# Designing a minibinder for a cation transporter from Candidatus Dojkabacteria bacterium

Target: MKKTLNIQGMHCDACISLIKMELEEVGIAQDSVSIRVDSLNSRGVLTLADIEETQLEKAVERINSLGSYQVL

Starting binder: GPNYTWKEAKDIVLQSDDILKAVRALKFLLVEKGESKKAFTLLQLFADRQAPKSPKIAELKNKLAEMKEELKKISEKEKIKLILEAINELEAIA

Computed backbone of the complex, before any changes:
Amino acid sequence: MKKTLNIQGMHCDACISLIKMELEEVGIAQDSVSIRVDSLNSRGVLTLADIEETQLEKAVERINSLGSYQVL
Amino acid sequence: GPNYTWKEAKDIVLQSDDILKAVRALKFLLVEKGESKKAFTLLQLFADRQAPKSPKIAELKNKLAEMKEELKKISEKEKIKLILEAINELEAIA
């Protein structure tokens, strides 16, 4: 399935790198992840392609556990 | 030296304002674990978060951004060396 998540707290390229690393840890390939960042509002739009619902739940939990980011 | 899990090192670098705590965690990831990409990413995030508070860290942040392209072109041993030099610059600011 394809899902879009909004993430509060993203404002730089290193944020993108960190989130992609964390998603890879839960089995989501970096090629399945697209992130656009609105640095003015510190918001990221994360698009996940070809994922399972359990992967989505793990992704949200993993991102929220970072402390600096909040899935909206 | 201290022994960190990925989660512990990540939490320290992302949340602490203590430069020396961050340096210890970054050096562990880089030197003890050989995790050059993880260490560099966390170093960039620390410098980005601290740059408004410190002109010296803001200067380091800019050097890290320029360094990113060079890191793509060199061996893992040389990546570790360059990243360690950048972590040592951060330590000297402490």

All structures and binding effects described here come from computer prediction, not laboratory measurement.

## Leucine in place of Lys37

The starting binder is our first template. Its Lys37, on helix 3, touches target Met21. Say we put leucine there: is the prediction a gain, a loss or no real change in binding?

Result: A large loss. The complex cannot be modelled with confidence. Leucine ordinarily suits a methionine neighbour, so lysine's reach or charge may matter.

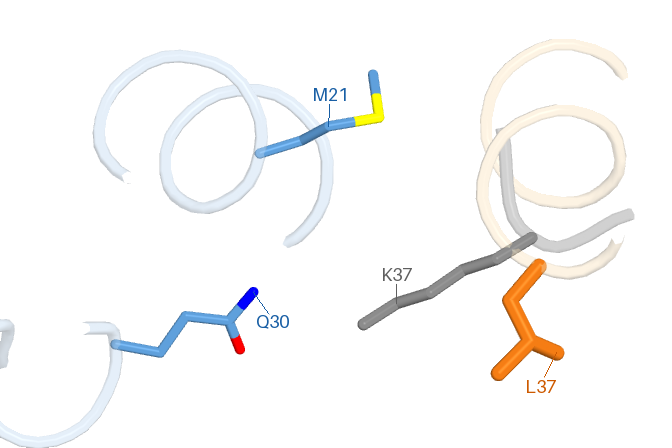
Leucine (orange) in place of binder Lys37 (gray), with target Met21 and Gln30 (blue). The close-ups each come from a single predicted structure, whose polar contacts are dashed; only those that persist from model to model count as bonds in the text.

## Tyrosine in place of Lys38

Binder Lys38 forms a salt bridge with target Glu25. Does tyrosine improve the predicted fit?

Result: No, predicted binding worsens sharply. No reliable arrangement emerges, perhaps because a bulky, neutral ring suits this acidic patch poorly.

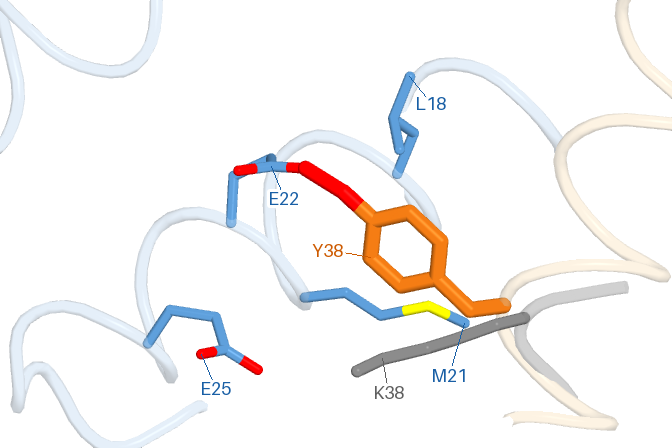
Tyrosine in place of Lys38, with target Met21, Glu22 and Glu25.

## Isoleucine in place of Leu45

Binder Leu45, on helix 3, rests against target Ala14, Cys15 and Leu18. For predicted binding, is isoleucine an upgrade or a downgrade?

Result: An upgrade, and this variant becomes the template. Ile45 keeps Ala14 and Leu18 but leaves Cys15, while binder Asp48 reaches target Cys12. The different branching may seat the helix better while keeping the contact hydrophobic.

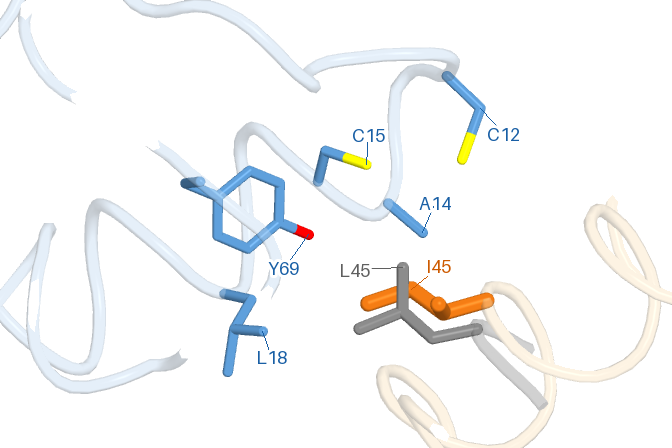
Isoleucine in place of Leu45, with target Cys12, Ala14, Cys15 and Leu18.

## Alanine in place of Thr41, glutamate in place of Asp48

Binder Thr41 touches target Ala14, Ser17, Leu18 and Met21. Binder Asp48 meets target His11 and Cys12, hydrogen bonding to the histidine. Is this variant expected to bind worse?

Result: Yes, far worse. Ala41 only grazes the target, and Glu48 loses His11. Binder Trp6 loses target Leu18 and Glu22, though binder Lys7 and Lys38 find new partners. Either replacement could be responsible.

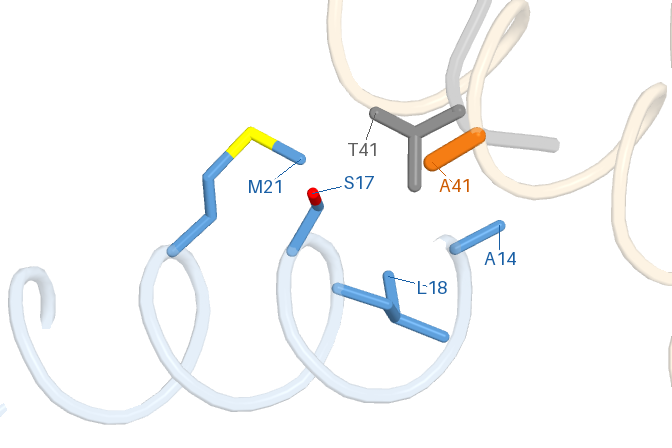
Alanine in place of Thr41, with target Ala14, Ser17, Leu18 and Met21.

## Glutamate in place of Leu14

Binder Leu14, on helix 1, lies against target Leu18. What is the predicted verdict on glutamate?

Result: Strongly detrimental. The binder's placement becomes uncertain, probably because burying a charge against leucine is costly.

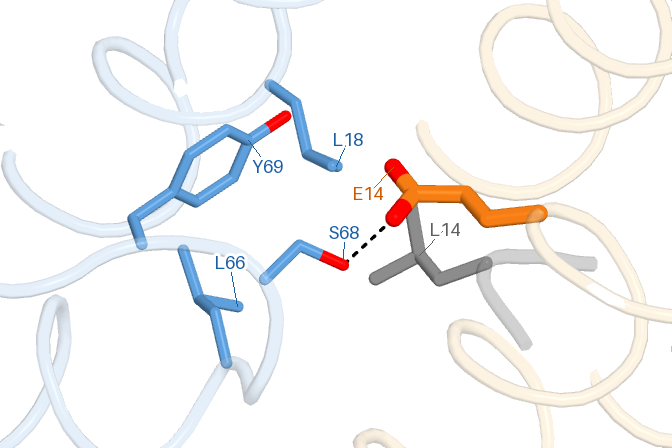
Glutamate in place of Leu14, with target Leu18, Leu66, Ser68 and Tyr69.

## Asparagine in place of Ile45

Binder Ile45 contacts target Ala14 and Leu18. Is asparagine good or bad for predicted binding?

Result: Very bad. No dependable complex is found. An amide probably lacks hydrogen-bond partners on this nonpolar patch, which accepts leucine and isoleucine.

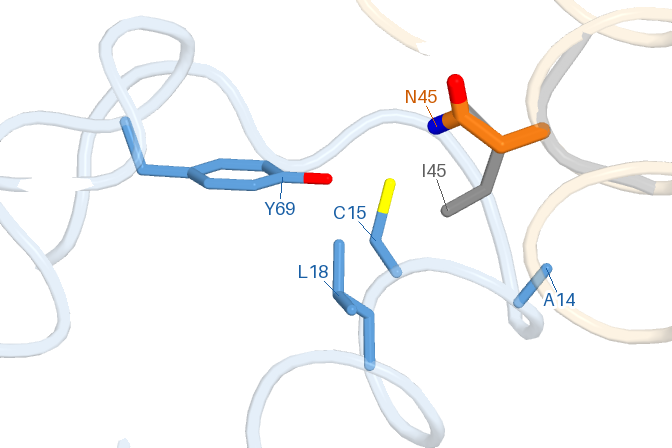
Asparagine in place of Ile45, overlaid on the template's pose, with target Ala14, Cys15 and Leu18.

## Serine in place of Asp48

Binder Asp48, on helix 3, hydrogen bonds to target His11 and touches Cys12. Say we introduce serine: a predicted gain, loss or no real change?

Result: A loss. Ser48 keeps Cys12 but loses His11, as glutamate did. Aspartate seems to combine the length and chemistry that this histidine needs.

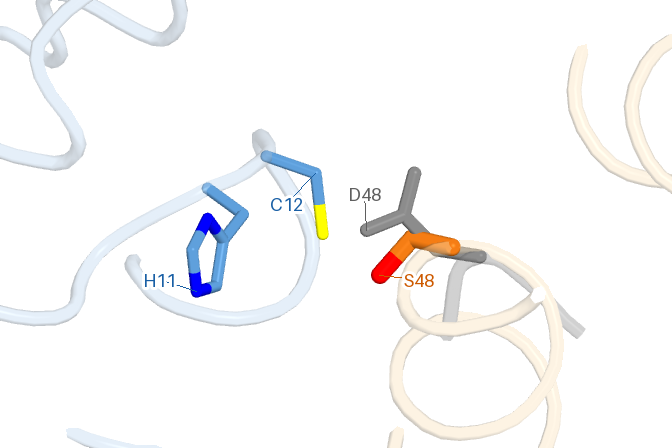
Serine in place of Asp48, with target His11 and Cys12.

## Arginine in place of Thr41

Binder Thr41, on helix 3, faces target Ala14, Ser17, Leu18 and Met21. Does arginine improve the modelled complementarity?

Result: No, predicted binding is much worse. The binder finds no convincing position. A long, charged side chain probably fits badly against this close, mostly nonpolar surface.

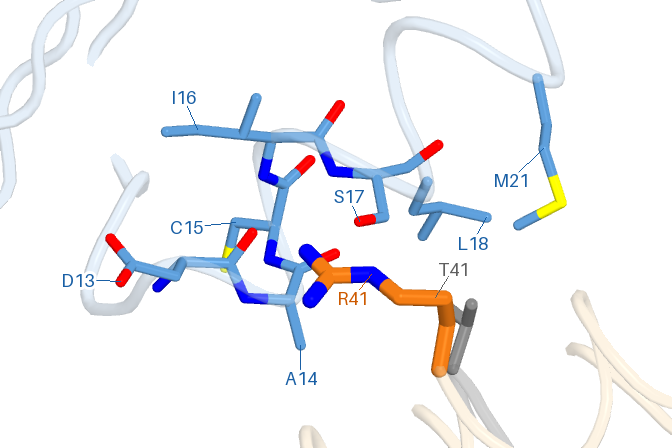
Arginine in place of Thr41, overlaid on the template's pose, with target Ala14, Ser17, Leu18 and Met21.

## Phenylalanine in place of both Lys10 and Gln44

Binder Lys10, on helix 1, pairs with target Glu22 and touches Leu66, near the like charge of Arg62. Binder Gln44 touches target Ala14. Is this variant a predicted upgrade or downgrade?

Result: A steep downgrade. The modelled complex is unreliable. Losing the salt bridge or crowding in either ring could explain it.

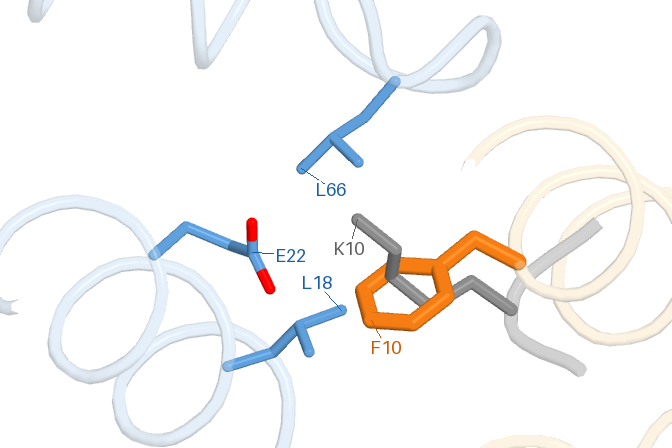
Phenylalanine in place of Lys10, with target Leu18, Glu22 and Leu66.

## Isoleucine in place of Thr41

Binder Thr41 sets a polar hydroxyl near target Ala14, Ser17, Leu18 and Met21. Is the isoleucine variant expected to bind worse?

Result: No, better, and it becomes the template. Ile41 keeps these contacts except Ala14. Binder Trp6 and Lys38 gain target Met21, and binder Ile45 gains target Cys15. A larger, nonpolar branch probably fills the space better.

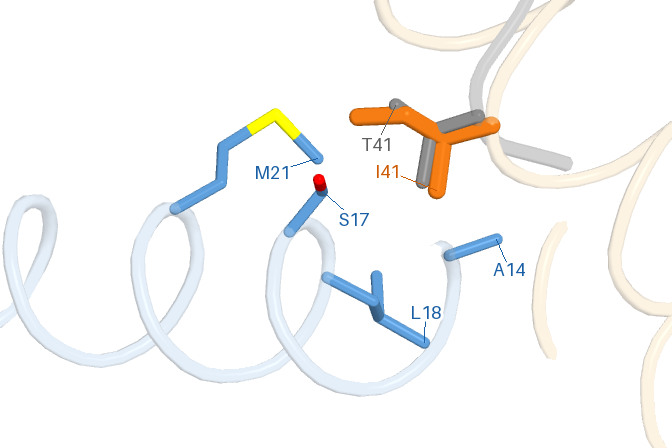
Isoleucine in place of Thr41, with target Ala14, Ser17, Leu18 and Met21.

## Methionine in place of Leu14, tyrosine in place of Asp48

In this template, binder Leu14 touches target Leu18 and Leu66, and its backbone hydrogen bonds to Ser68. Binder Asp48 still engages target His11 and Cys12. What is the predicted verdict on methionine and tyrosine together?

Result: Highly detrimental. Met14 keeps Leu18 but trades Leu66 and Ser68 for target Tyr69. Tyr48 keeps both neighbours, now bonding to the His11 backbone. Binder Gln15 loses its hydrogen bond to the Leu66 backbone, and binder Ile45 loses target Cys15. Either replacement may disturb the fit.

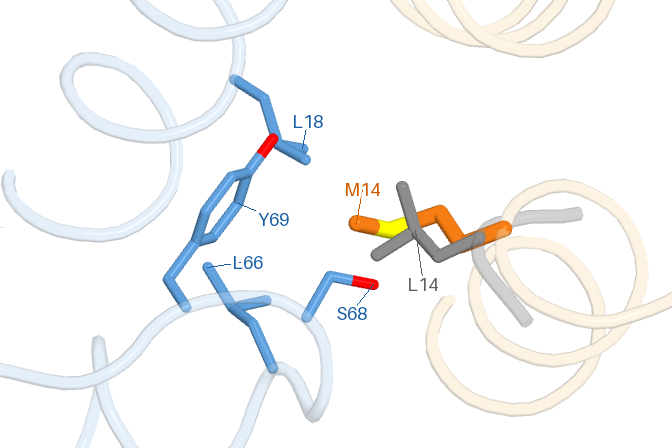
Methionine in place of Leu14, with target Leu18, Leu66, Ser68 and Tyr69.

## Isoleucine in place of Val31, glutamine in place of Glu85

Binder Val31, on helix 2, and Glu85, on helix 5, make no lasting contact with the target. Are isoleucine and glutamine good or bad for predicted binding?

Result: Good, and both join the template. Neither new residue steadily touches the target, so contacts do not explain the gain. Either might act through the binder's own fold.

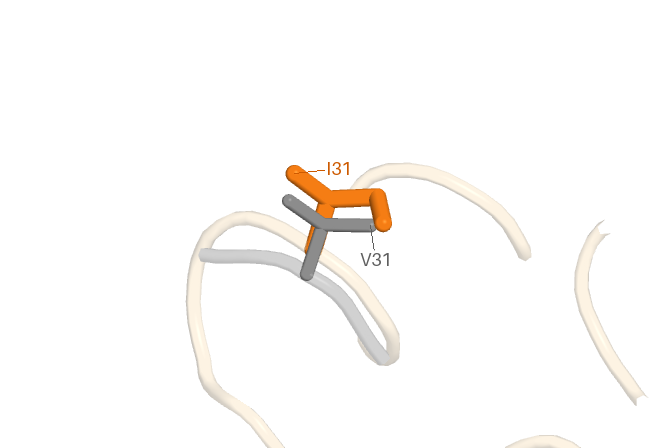
Isoleucine in place of Val31, with no target residue near enough to show.

## Glutamine in place of Lys33, threonine in place of Ile41

Binder Lys33, on helix 2, has no regular target partner, while Ile41 now touches target Ser17 and Leu18. Say we make both replacements: a predicted gain, loss or no real change?

Result: A large loss. Thr41 adds target Ala14 and Met21, and binder Lys37 also reaches Met21. However, binder Trp6 and Lys38 lose Met21, and binder Ile45 loses target Cys15. This undoes contacts that arrived with Ile41, suggesting threonine contributes, although Gln33, still clear of the target, may too.

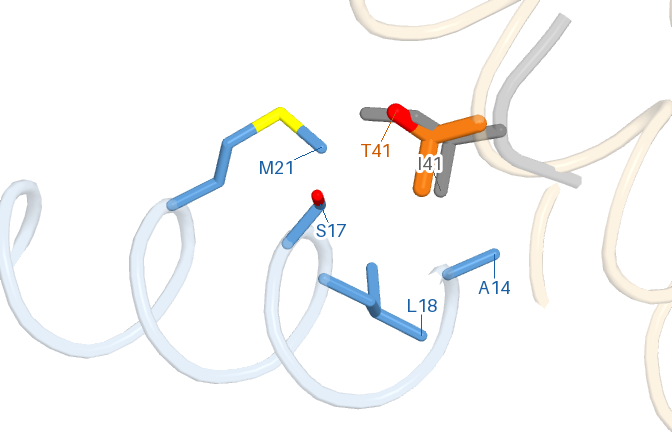
Threonine in place of Ile41, with target Ala14, Ser17, Leu18 and Met21.

## Valine in place of Ile41, methionine in place of Gln44

On binder helix 3, Ile41 meets target Ser17 and Leu18, and Gln44 meets target Ala14. Do valine and methionine improve the predicted fit?

Result: No, predicted binding falls sharply. Both keep those contacts, and binder Val41 and Lys37 reach target Met21. Binder Gln15, Ile45 and Asp48 lose contacts with target Leu66, Cys15 and His11, respectively. This variant alone cannot separate the replacements.

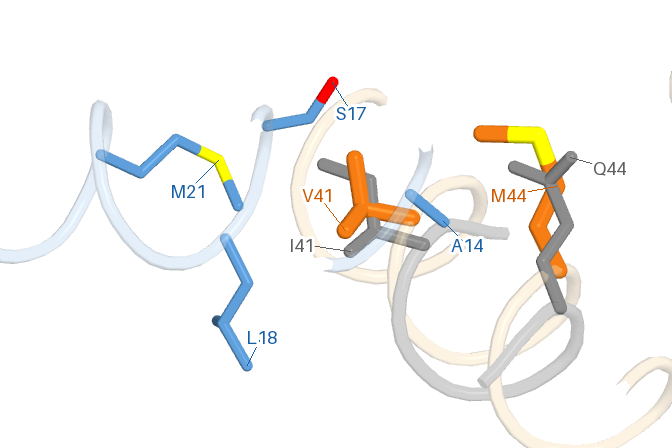
Valine in place of Ile41 and methionine in place of Gln44, with target Ala14, Ser17, Leu18 and Met21.

## Valine in place of Ile41

Binder Ile41 lies against target Ser17 and Leu18. Is valine alone, one carbon smaller, a predicted upgrade or downgrade?

Result: A major downgrade, so valine suffices for a large loss. Val41 adds target Ala14 and Met21, but binder Trp6 loses Met21, and binder Leu14 and Gln15 lose their hydrogen bonds to target Ser68 and Leu66. Isoleucine's extra bulk may position the binder so that helix 1 fits.

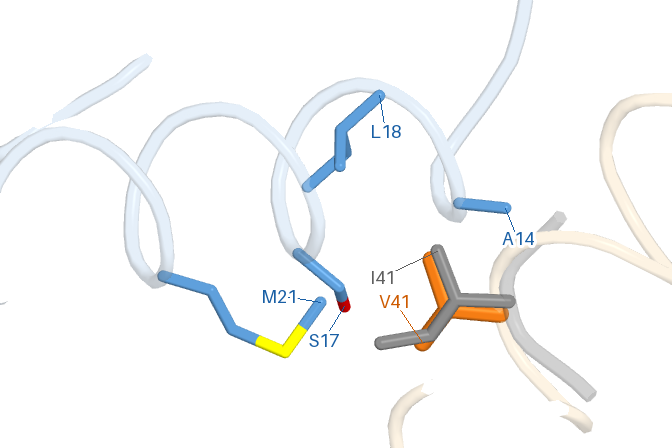
Valine in place of Ile41, with target Ala14, Ser17, Leu18 and Met21.

## Asparagine in place of Lys10, glutamate in place of Gln15

Binder Lys10 forms a salt bridge with target Glu22, and binder Gln15 hydrogen bonds to the backbone of target Leu66. Is this variant expected to bind worse?

Result: Yes, much worse. No trustworthy complex emerges. Asparagine cannot form the salt bridge, and charged glutamate cannot donate a hydrogen bond, so either could be the cause.

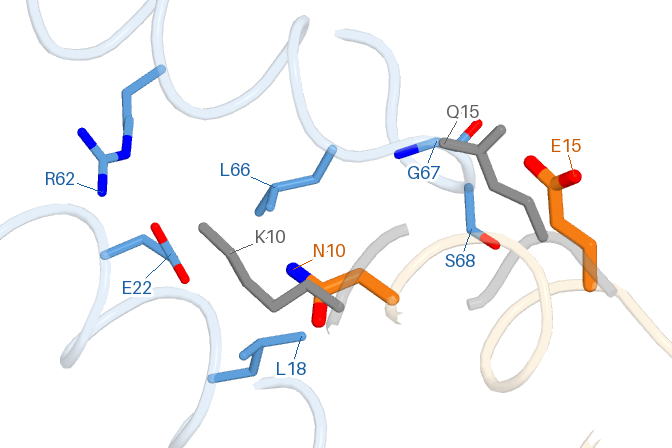
Asparagine in place of Lys10 and glutamate in place of Gln15, with target Glu22, Arg62 and Leu66.

## The best design and what the target wants

The best design carries isoleucine in place of Val31, Thr41 and Leu45, and glutamine in place of Glu85. It is predicted to bind far better than the starting binder, with a confidently modelled interface.

Final binder: GPNYTWKEAKDIVLQSDDILKAVRALKFLLIEKGESKKAFILLQIFADRQAPKSPKIAELKNKLAEMKEELKKISEKEKIKLILQAINELEAIA

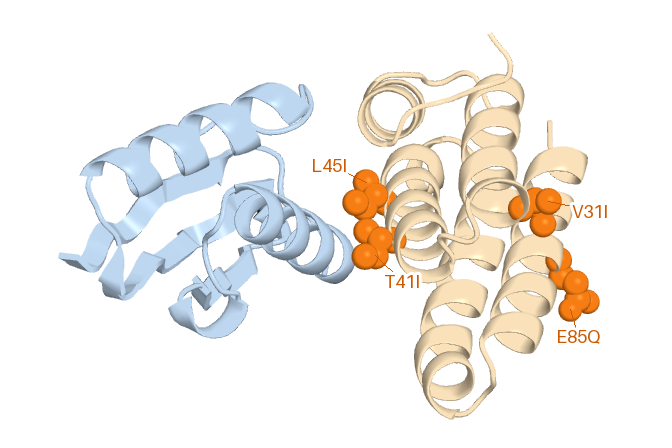
The final complex, with the target pale blue, the binder pale orange and the changed side chains as orange spheres.

The predictions favor a hydrophobic centre around target Leu18, formed by binder Trp6, Leu14, Ile41 and Ile45. Shape matters here: isoleucine outperforms threonine and valine at 41, even though they touch more target residues, and outperforms leucine at 45.

Around that centre, the favored design keeps polar partners: binder Lys10 and Trp6 for target Glu22, Gln15 for the target's Leu66 backbone, and Asp48 for target His11. Binder Gln44 covers target Ala14. Lys10, Gln15 and Gln44 are changed only in paired replacements and Trp6 not at all, so their individual importance is uncertain.

The predictions argue against charge at binder positions 14 and 41, a polar amide at 45 and serine at 48. They also favor keeping binder Lys37 and Lys38 over leucine and tyrosine, although in the final model only Lys38 steadily touches the target, at Met21.